# Side-chain swaps in a minibinder against ribonuclease VapC

Target, the bacterial ribonuclease VapC: MIVIGTSALVAIVFGEPEREAFVDIIQKAQRALISTPTALETRMVVHCRRGERAVVLVDDLLRLPMFELVAPGKAELQAAFAAFVAYGRGSGHPAGLNYGDLFSYALAKVRGLPLLFKGEDFSQTDILPVWRPAS

Starting minibinder, 75 residues: QNPASENLTPAERARLERRRKELYAQLLATFLAHIETVEDAGDRSHEPGIQKKIKALQARIAELLAQTAEVEAKL

Here is the predicted structure of the unmutated complex.
């Protein structure tokens, strides 16, 4: 099982170069968890770039049986705040996690699961990555 | 867990889990092809040739979902 961040979902939906690698990872993981704030952020990005019809297609994608939407609870609140203090923008830490990043981090941390993301932000935290780009 | 899954041998469980993994791969690939077809068509999505392709992808997705549900009911 894995957790999926916004950057990975967006890469899949918009057909970015990493899509094939990410799709392969998701099918091998058999179950992929998505925090409901992460799903909201993905829907917002898709709406802004491609409009309402594209959001419907994304919503249908996330209903496929390998995906599980997970609402944050008290444990995720505590983990998200600890991440904000350690890695958040304004913390002085180079990870510079934004508000949305905290929910993917918290779900992955509380569940003890690796996080699927692209970019450098999460790589500078203590989160276990599912995937790293080839050097 | 359903009562049928309590009677699975380890070998039977492994076979069903491999089949589920194969079905998930096909679902993701087919669904992304569906999204790409709709997005690439844009205003042309109503054209008969494009609609035929969309309907074929939707029918394949429905078939894969049904096969997936059958496998998952046994696990």
């Amino acid at each position: 099982m894995i957790v999926i961040g916004t950057s990975a979902l967006v890469a899949i939906v918009f057909g970015e170069p990493e899509r094939e690698a990410f799709v392969d990872i998701i099918q091998k993981a058999q179950r992929a968890l998505i925090s409901t704030p992460t799903a909201l952020e993905t829907r917002m990005v898709v709406h802004c770039r491609r409009g309402e019809r594209a959001v419907v297609l994304v919503d249908d994608l996330l209903r496929l049986p390998m995906f599980e939407l997970v609402a944050p609870g008290k444990a995720e609140l505590q983990a998200a705040f600890a991440a904000f203090v350690a890695y958040g923008r304004g913390s002085g830490h180079p990870a510079g996690l934004n508000y949305g990043d905290l929910f993917s981090y918290a779900l992955a941390k509380v569940r003890g699961l690796p996080l699927l993301f692209k970019g450098e932000d999460f790589s500078q935290t203590d989160i276990l990555p599912v995937w790293r780009p080839a050097s | 867990q359903n009562p049928a899954s309590e009677n699975l041998t380890p070998a039977e469980r492994a076979r069903l889990e491999r089949r589920r993994k194969e079905l998930y791969a096909q679902l993701l690939a087919t669904f992304l092809a569906h999204i790409e077809t709709v997005e690439d068509a844009g205003d042309r999505s109503h054209e008969p040739g494009i609609q035929k392709k969309i309907k074929a992808l939707q029918a394949r997705i429905a078939e894969l979902l049904a096969q997936t549900a059958e496998v998952e009911a046994k696990l």

The site was a largely helical surface of VapC. Its nonpolar core included Ile12, Val23, Ile26, Leu57 and Leu61, the loop residues Leu64, Pro65 and Met66, and Phe67 on a strand. The target's Arg19, Gln27, Gln30, Arg50 and Arg53 offered polar partners. The binder laid its second helix across this surface.

All structures and binding effects described here were predicted, and none of the binders was made or assayed. Each mutant was built on and compared with the reference, the best design up to that point, initially the starting sequence.

## Tyr24 to Arg

Binder Tyr24, in helix 2, rested against target Gln30, Pro65 and Met66. Swapping it for Arg left predicted binding about the same. Arginine kept the proline and methionine contacts and hydrogen-bonded to the Gln30 backbone, so its long side chain apparently stood in for the ring.

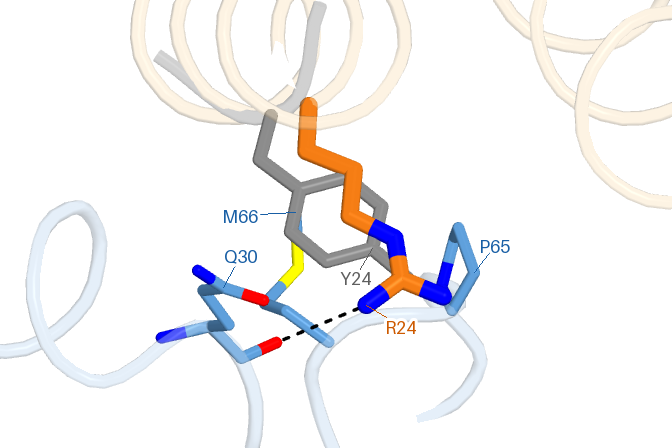
Tyr24 to Arg beside target Gln30, Pro65 and Met66, with the old side chain gray, the new one orange and target residues blue. Here and below, any dashes link polar atoms that lie close in one sampled model; only those that persist from model to model count as bonds in the text.

## Leu28 to Phe and Glu70 to Ala

Leu28 of helix 2 sat among target Val23, Ile26, Gln27, Met66 and Phe67, whereas Glu70 of helix 3 had no lasting partner. With Phe and Ala in their places, the mutant was expected to be a much weaker binder. The ring reached target Leu61 but lost Gln27 and Met66. It may have been too bulky for the pocket, although neither swap was tried alone.

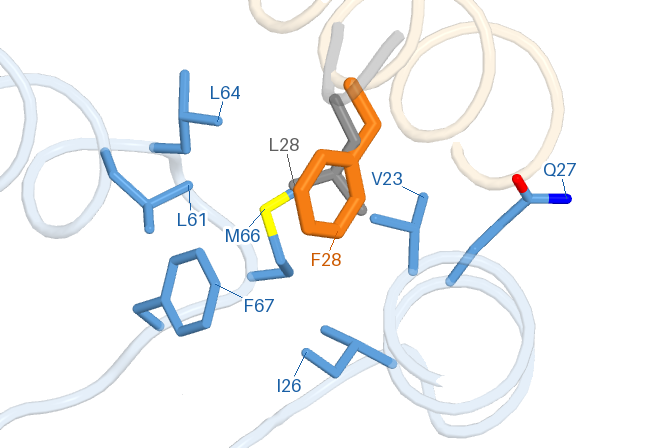
Leu28 to Phe among target residues including Val23, Ile26, Leu61 and Phe67.

## Gly42 to Gln and Thr68 to Lys

The binder's loop residue Gly42 grazed target Arg53, and Thr68 in helix 3 grazed target Pro65. Introducing Gln and Lys was predicted to impair binding severely. Gln42 only skimmed target Arg50 and Arg53, while Lys68 pressed on Pro65, which binder Leu27 no longer held. Crowding at the proline or loss of glycine's flexibility could be responsible.

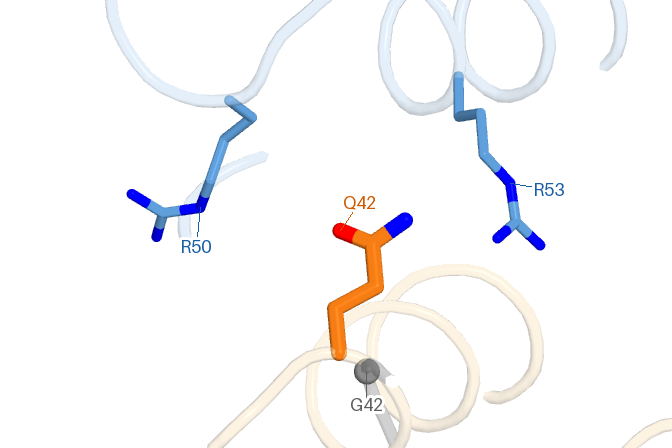
Gly42 to Gln near target Arg50 and Arg53.

## Glu39 to Ile and Leu65 to Val

Binder Glu39, in helix 2, lightly met target Arg50, Ala54 and Leu57, and Leu65, in helix 3, brushed target Leu64 and Pro65. The swaps to Ile and Val made no appreciable difference to computed binding. Ile39 settled against Arg50 and Val65 fell out of contact, so small gains and losses may have cancelled.

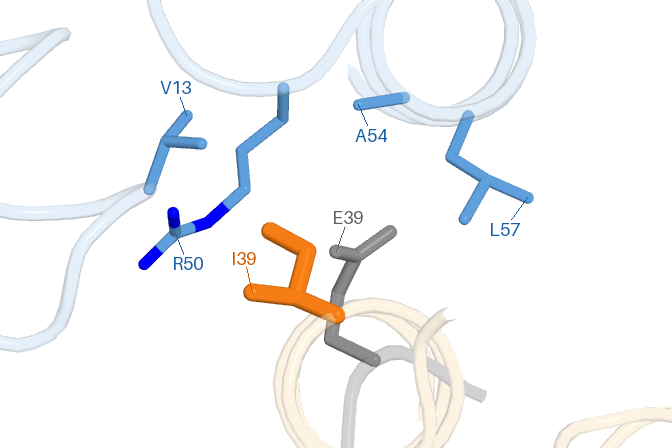
Glu39 to Ile with target Val13, Arg50, Ala54 and Leu57.

## Ala25 to Glu

Ala25 in the binder's second helix lay against target Gln27. The Glu mutant was expected to be a weaker binder. It kept that contact and added a backbone hydrogen bond to Gln27, so the contacts did not explain the loss. Partly shielding a charge from water was one possible cost.

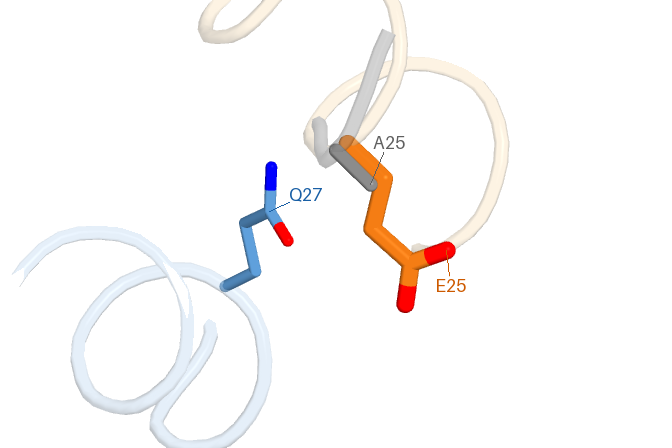
Ala25 to Glu beside target Gln27.

## Thr68 to Tyr

Binder Thr68, at the fringe of target Pro65, was next changed alone, to Tyr. This was predicted to impair binding greatly. The ring leaned on Pro65, and binder Leu28 lost target Phe67. Both larger residues tried here accompanied large losses, suggesting that bulk disturbed the seating of helix 2.

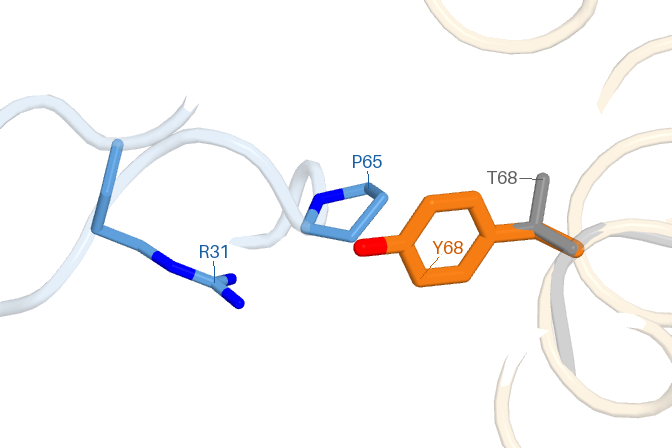
Thr68 to Tyr with target Arg31 and Pro65.

## Ala25 to Ser and Ser45 to Gly

Binder Ala25, against target Gln27, became Ser, and the loop residue Ser45, just within reach of target Arg53, became Gly. Predicted binding was essentially unchanged. Ser25 retained Gln27, while Gly45 had no regular partner. Position 25 seemed to accept a small neutral group more readily than glutamate.

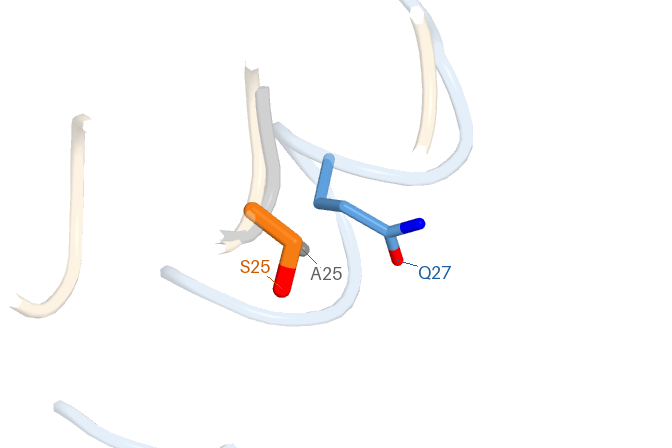
Ala25 to Ser beside target Gln27.

## Leu28 to Val and Glu39 to Val

Valine replaced both binder Leu28, in the pocket between target Val23 and Phe67, and binder Glu39, loosely near target Arg50, Ala54 and Leu57. A weaker binder was expected. Val39 rested on Arg50, but Val28 kept only target Val23 and Met66. Valine probably underfilled a pocket that phenylalanine had crowded, though both mutants carried a second swap.

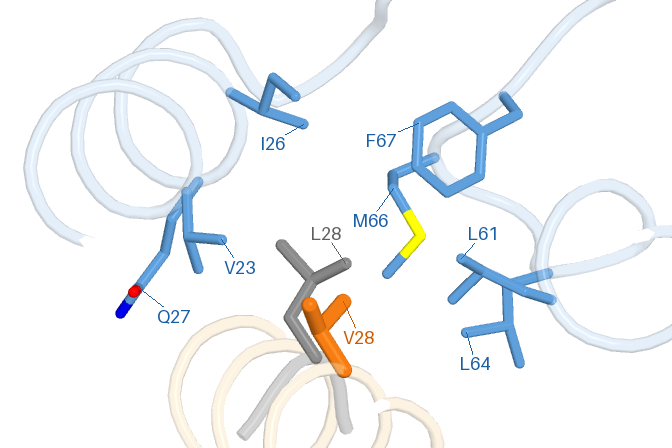
Leu28 to Val among target residues including Val23, Ile26, Met66 and Phe67.

## Arg20 to His

Arg20 in the binder's second helix hydrogen-bonded to target Gln30. The swap to His was predicted to impair binding. Histidine made only glancing contact with Gln30, presumably being too short to keep the bond.

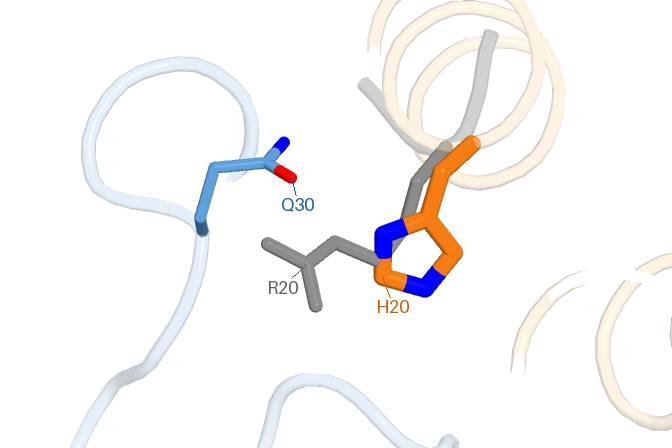
Arg20 to His near target Gln30.

## Arg20 to Ser

The same binder arginine, the partner of target Gln30, was changed to Ser. This mutant too was expected to be a weaker binder. Serine made no sustained contact, and binder Leu28 lost target Met66 and Phe67. Both results suggested that reach mattered here.

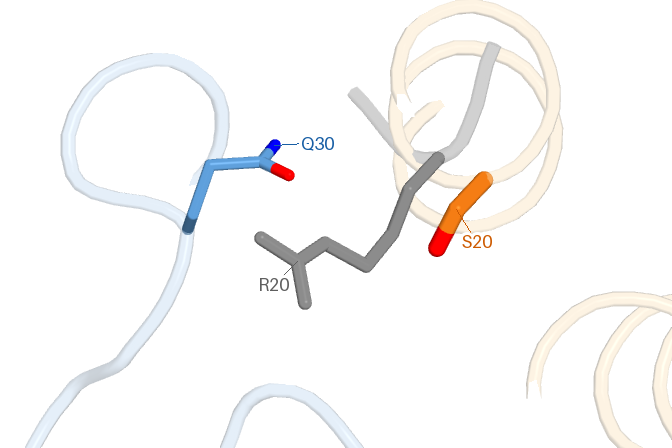
Arg20 to Ser near target Gln30.

## Ile35 to Glu

Binder Ile35, in helix 2, nestled against target Leu57 and Leu61. Placing Glu there was predicted to impair binding. Only the Leu57 contact survived, and binder Leu28 and Val38 also lost partners. A carboxylate was likely a poor match for leucines, which cannot replace its hydrogen bonds to water.

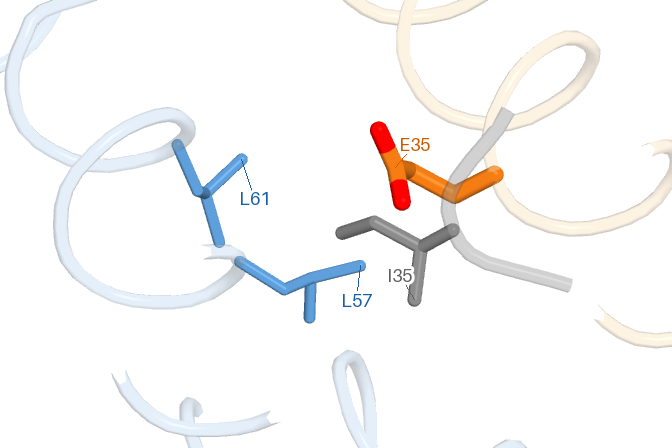
Ile35 to Glu with target Leu57 and Leu61.

## Glu36 to Gln

Binder Glu36, in helix 2, lay along target Arg19 and formed a salt bridge with it. The Gln mutant was expected to bind about as well as the reference. The neutral amide scarcely met Arg19, implying that the bridge, as glutamate made it, contributed little overall.

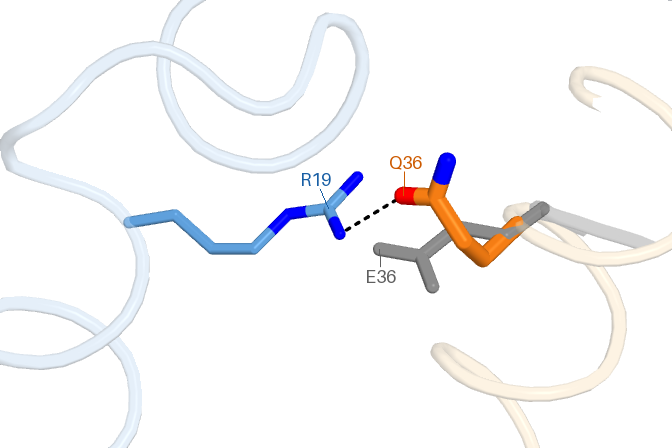
Glu36 to Gln beside target Arg19.

## Glu72 to Asp

Glu72 in the binder's third helix made marginal contact with target Pro65. Shortening it to Asp had little predicted effect on binding. Asp72 no longer reached the target consistently, and the original contact was probably dispensable.

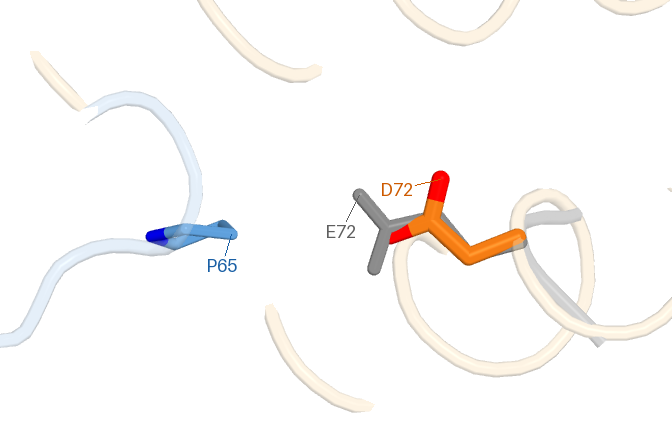
Glu72 to Asp near target Pro65.

## Phe31 to Tyr

The reference was still the starting design, in which Phe31 of helix 2 lay against target Asp60, Leu61 and Leu64. The swap to Tyr was predicted to improve binding, and the mutant became the reference. The ring kept those neighbors and gained a hydrogen bond to the backbone of target Leu57, while binder Leu32 reached Leu61. Adding a polar bond while keeping the ring's contacts plausibly accounted for the gain.

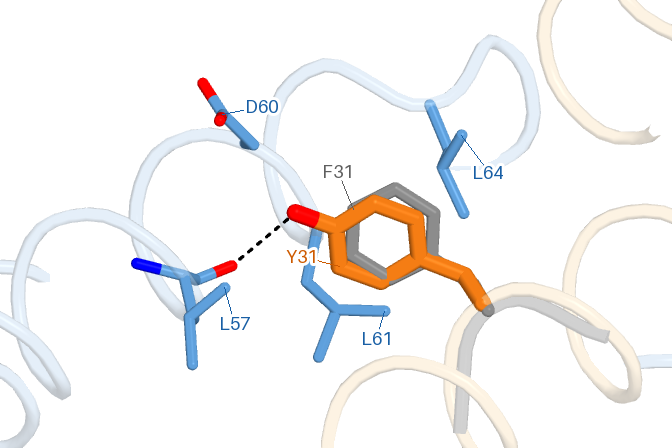
Phe31 to Tyr with target Leu57, Asp60, Leu61 and Leu64.

## Leu32 to Val and Val38 to Leu

In helix 2 of the new reference, Leu32 touched target Ile12 and Leu61, and Val38 touched target Leu57. Exchanging the two residue types left computed binding roughly level. Both new side chains made only faint contacts, but target Arg19 gained contact with binder Ile35 and a salt bridge with binder Glu39, which may have compensated.

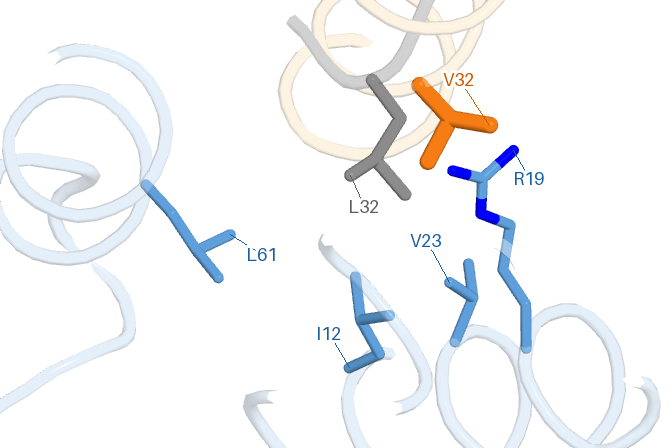
Leu32 to Val with target Ile12, Arg19, Val23 and Leu61.

## Val38 to Gly

Binder Val38, resting on target Leu57, was replaced by Gly. The result was expected to be a far weaker binder. Glycine offered nothing to Leu57 and tends to destabilize helices. Since leucine had been tolerated in the preceding pair despite little contact, a less stable helix may have been much of the cost.

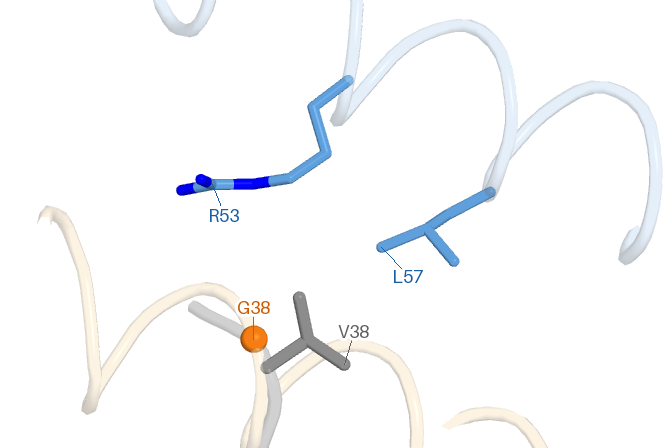
Val38 to Gly near target Arg53 and Leu57.

## Ala29 to His and His34 to Tyr

In the binder's second helix, Ala29 had no persistent target contact and His34 brushed target Leu57. The swaps to His and Tyr were predicted neither to improve nor to impair binding. His29 hydrogen-bonded to target Glu20 and met target Val23, and Tyr34 lay on Leu57. Binder Tyr31, however, lost its bond to the Leu57 backbone, perhaps offsetting these additions.

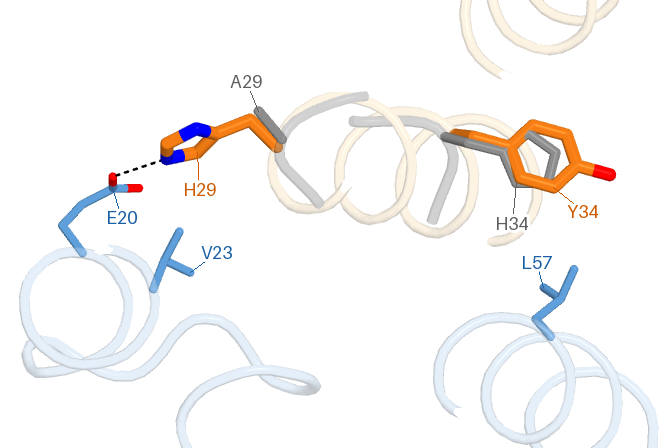
Ala29 to His and His34 to Tyr with target Glu20, Val23 and Leu57.

## Glu36 to Asp

Binder Glu36, still lying along target Arg19 and salt-bridged to it, was shortened to Asp. This mutant was expected to be a stronger binder and became the reference, carrying Tyr31 with it. Aspartate kept the bridge without lying along the arginine, which binder Leu32 now touched. Given that removing the charge had been neutral, the benefit probably came from the geometry of the shorter acid.

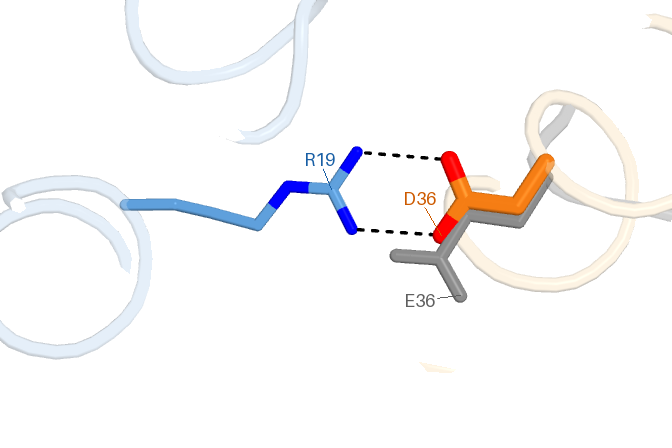
Glu36 to Asp beside target Arg19.

## Tyr31 to Thr and Glu39 to Leu

Binder Tyr31 bonded to the target's Leu57 backbone and touched its Asp60, Leu61 and Leu64, while binder Glu39 now rested on target Arg50. Together, the swaps to Thr and Leu were predicted to improve binding, and both were kept.

Thr31 retained Leu61 and Leu64 but gave up Asp60 and the hydrogen bond. Leu39 spread across target Arg50, Ala54 and Leu57 and made a backbone hydrogen bond to Arg50. Leucine may have filled a patch that the β-branched isoleucine and valine had not covered, but neither swap was isolated, so the credit belonged to the pair.

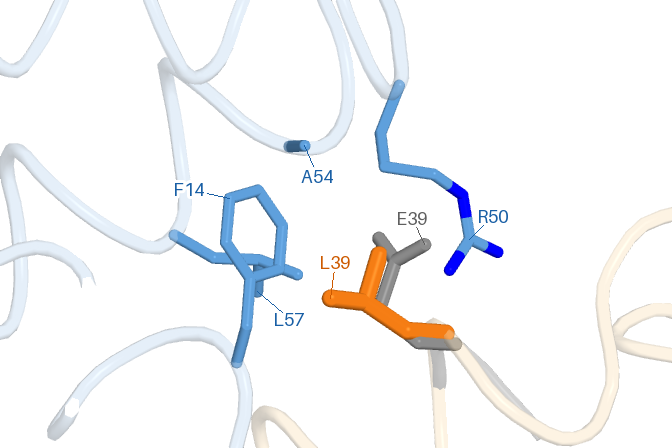
Glu39 to Leu with target Phe14, Arg50, Ala54 and Leu57.

## Phe31 to Thr, Glu36 to Asp and Glu39 to Leu together

The best design overall was this last mutant: QNPASENLTPAERARLERRRKELYAQLLATTLAHIDTVLDAGDRSHEPGIQKKIKALQARIAELLAQTAEVEAKL

It differed from the start by Thr31, Asp36 and Leu39, all in helix 2. It was expected to be a much stronger binder than the starting design, and its interface was modelled with confidence.

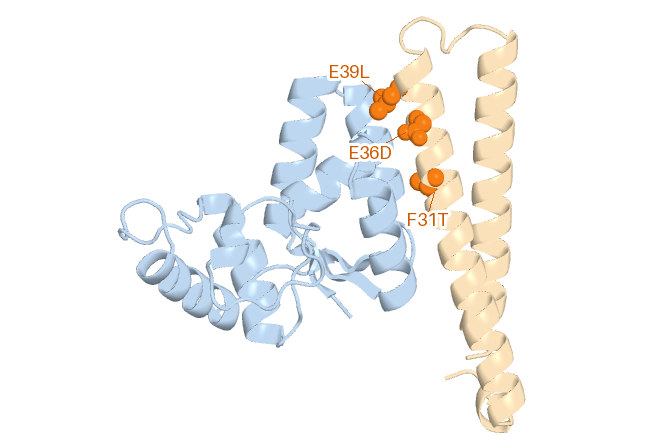
The final complex, with the target pale blue, the binder pale orange and side chains that differ from the start as orange spheres.

## What VapC asked of a binder

The predictions favored a helix with a closely fitted aliphatic face. Binder Leu28 occupied the pocket at target Val23, Ile26 and Phe67, and binder Ile35, Val38 and Leu39 gathered around target Leu57. Binder Leu27 and Leu32 extended this face. At position 31, facing target Leu61 and Leu64, tyrosine was preferred to phenylalanine, and threonine served well in combination with Leu39.

At the polar margins, the predictions favored a short acid at binder position 36, opposite target Arg19, and a small neutral residue at 25, against target Gln27. Position 24 accepted tyrosine or arginine. Arginine was preferred at 20, although its bond to target Gln30 was not a steady feature of the final interface.

The swaps to avoid, by these predictions, were glycine at binder position 38, glutamate at 25 or 35, shorter residues at 20 and bulk at 68. Paired swaps also argued against enlarging or shrinking Leu28. Extra contacts alone were a poor guide, since several mutants gained them with no improvement in predicted binding.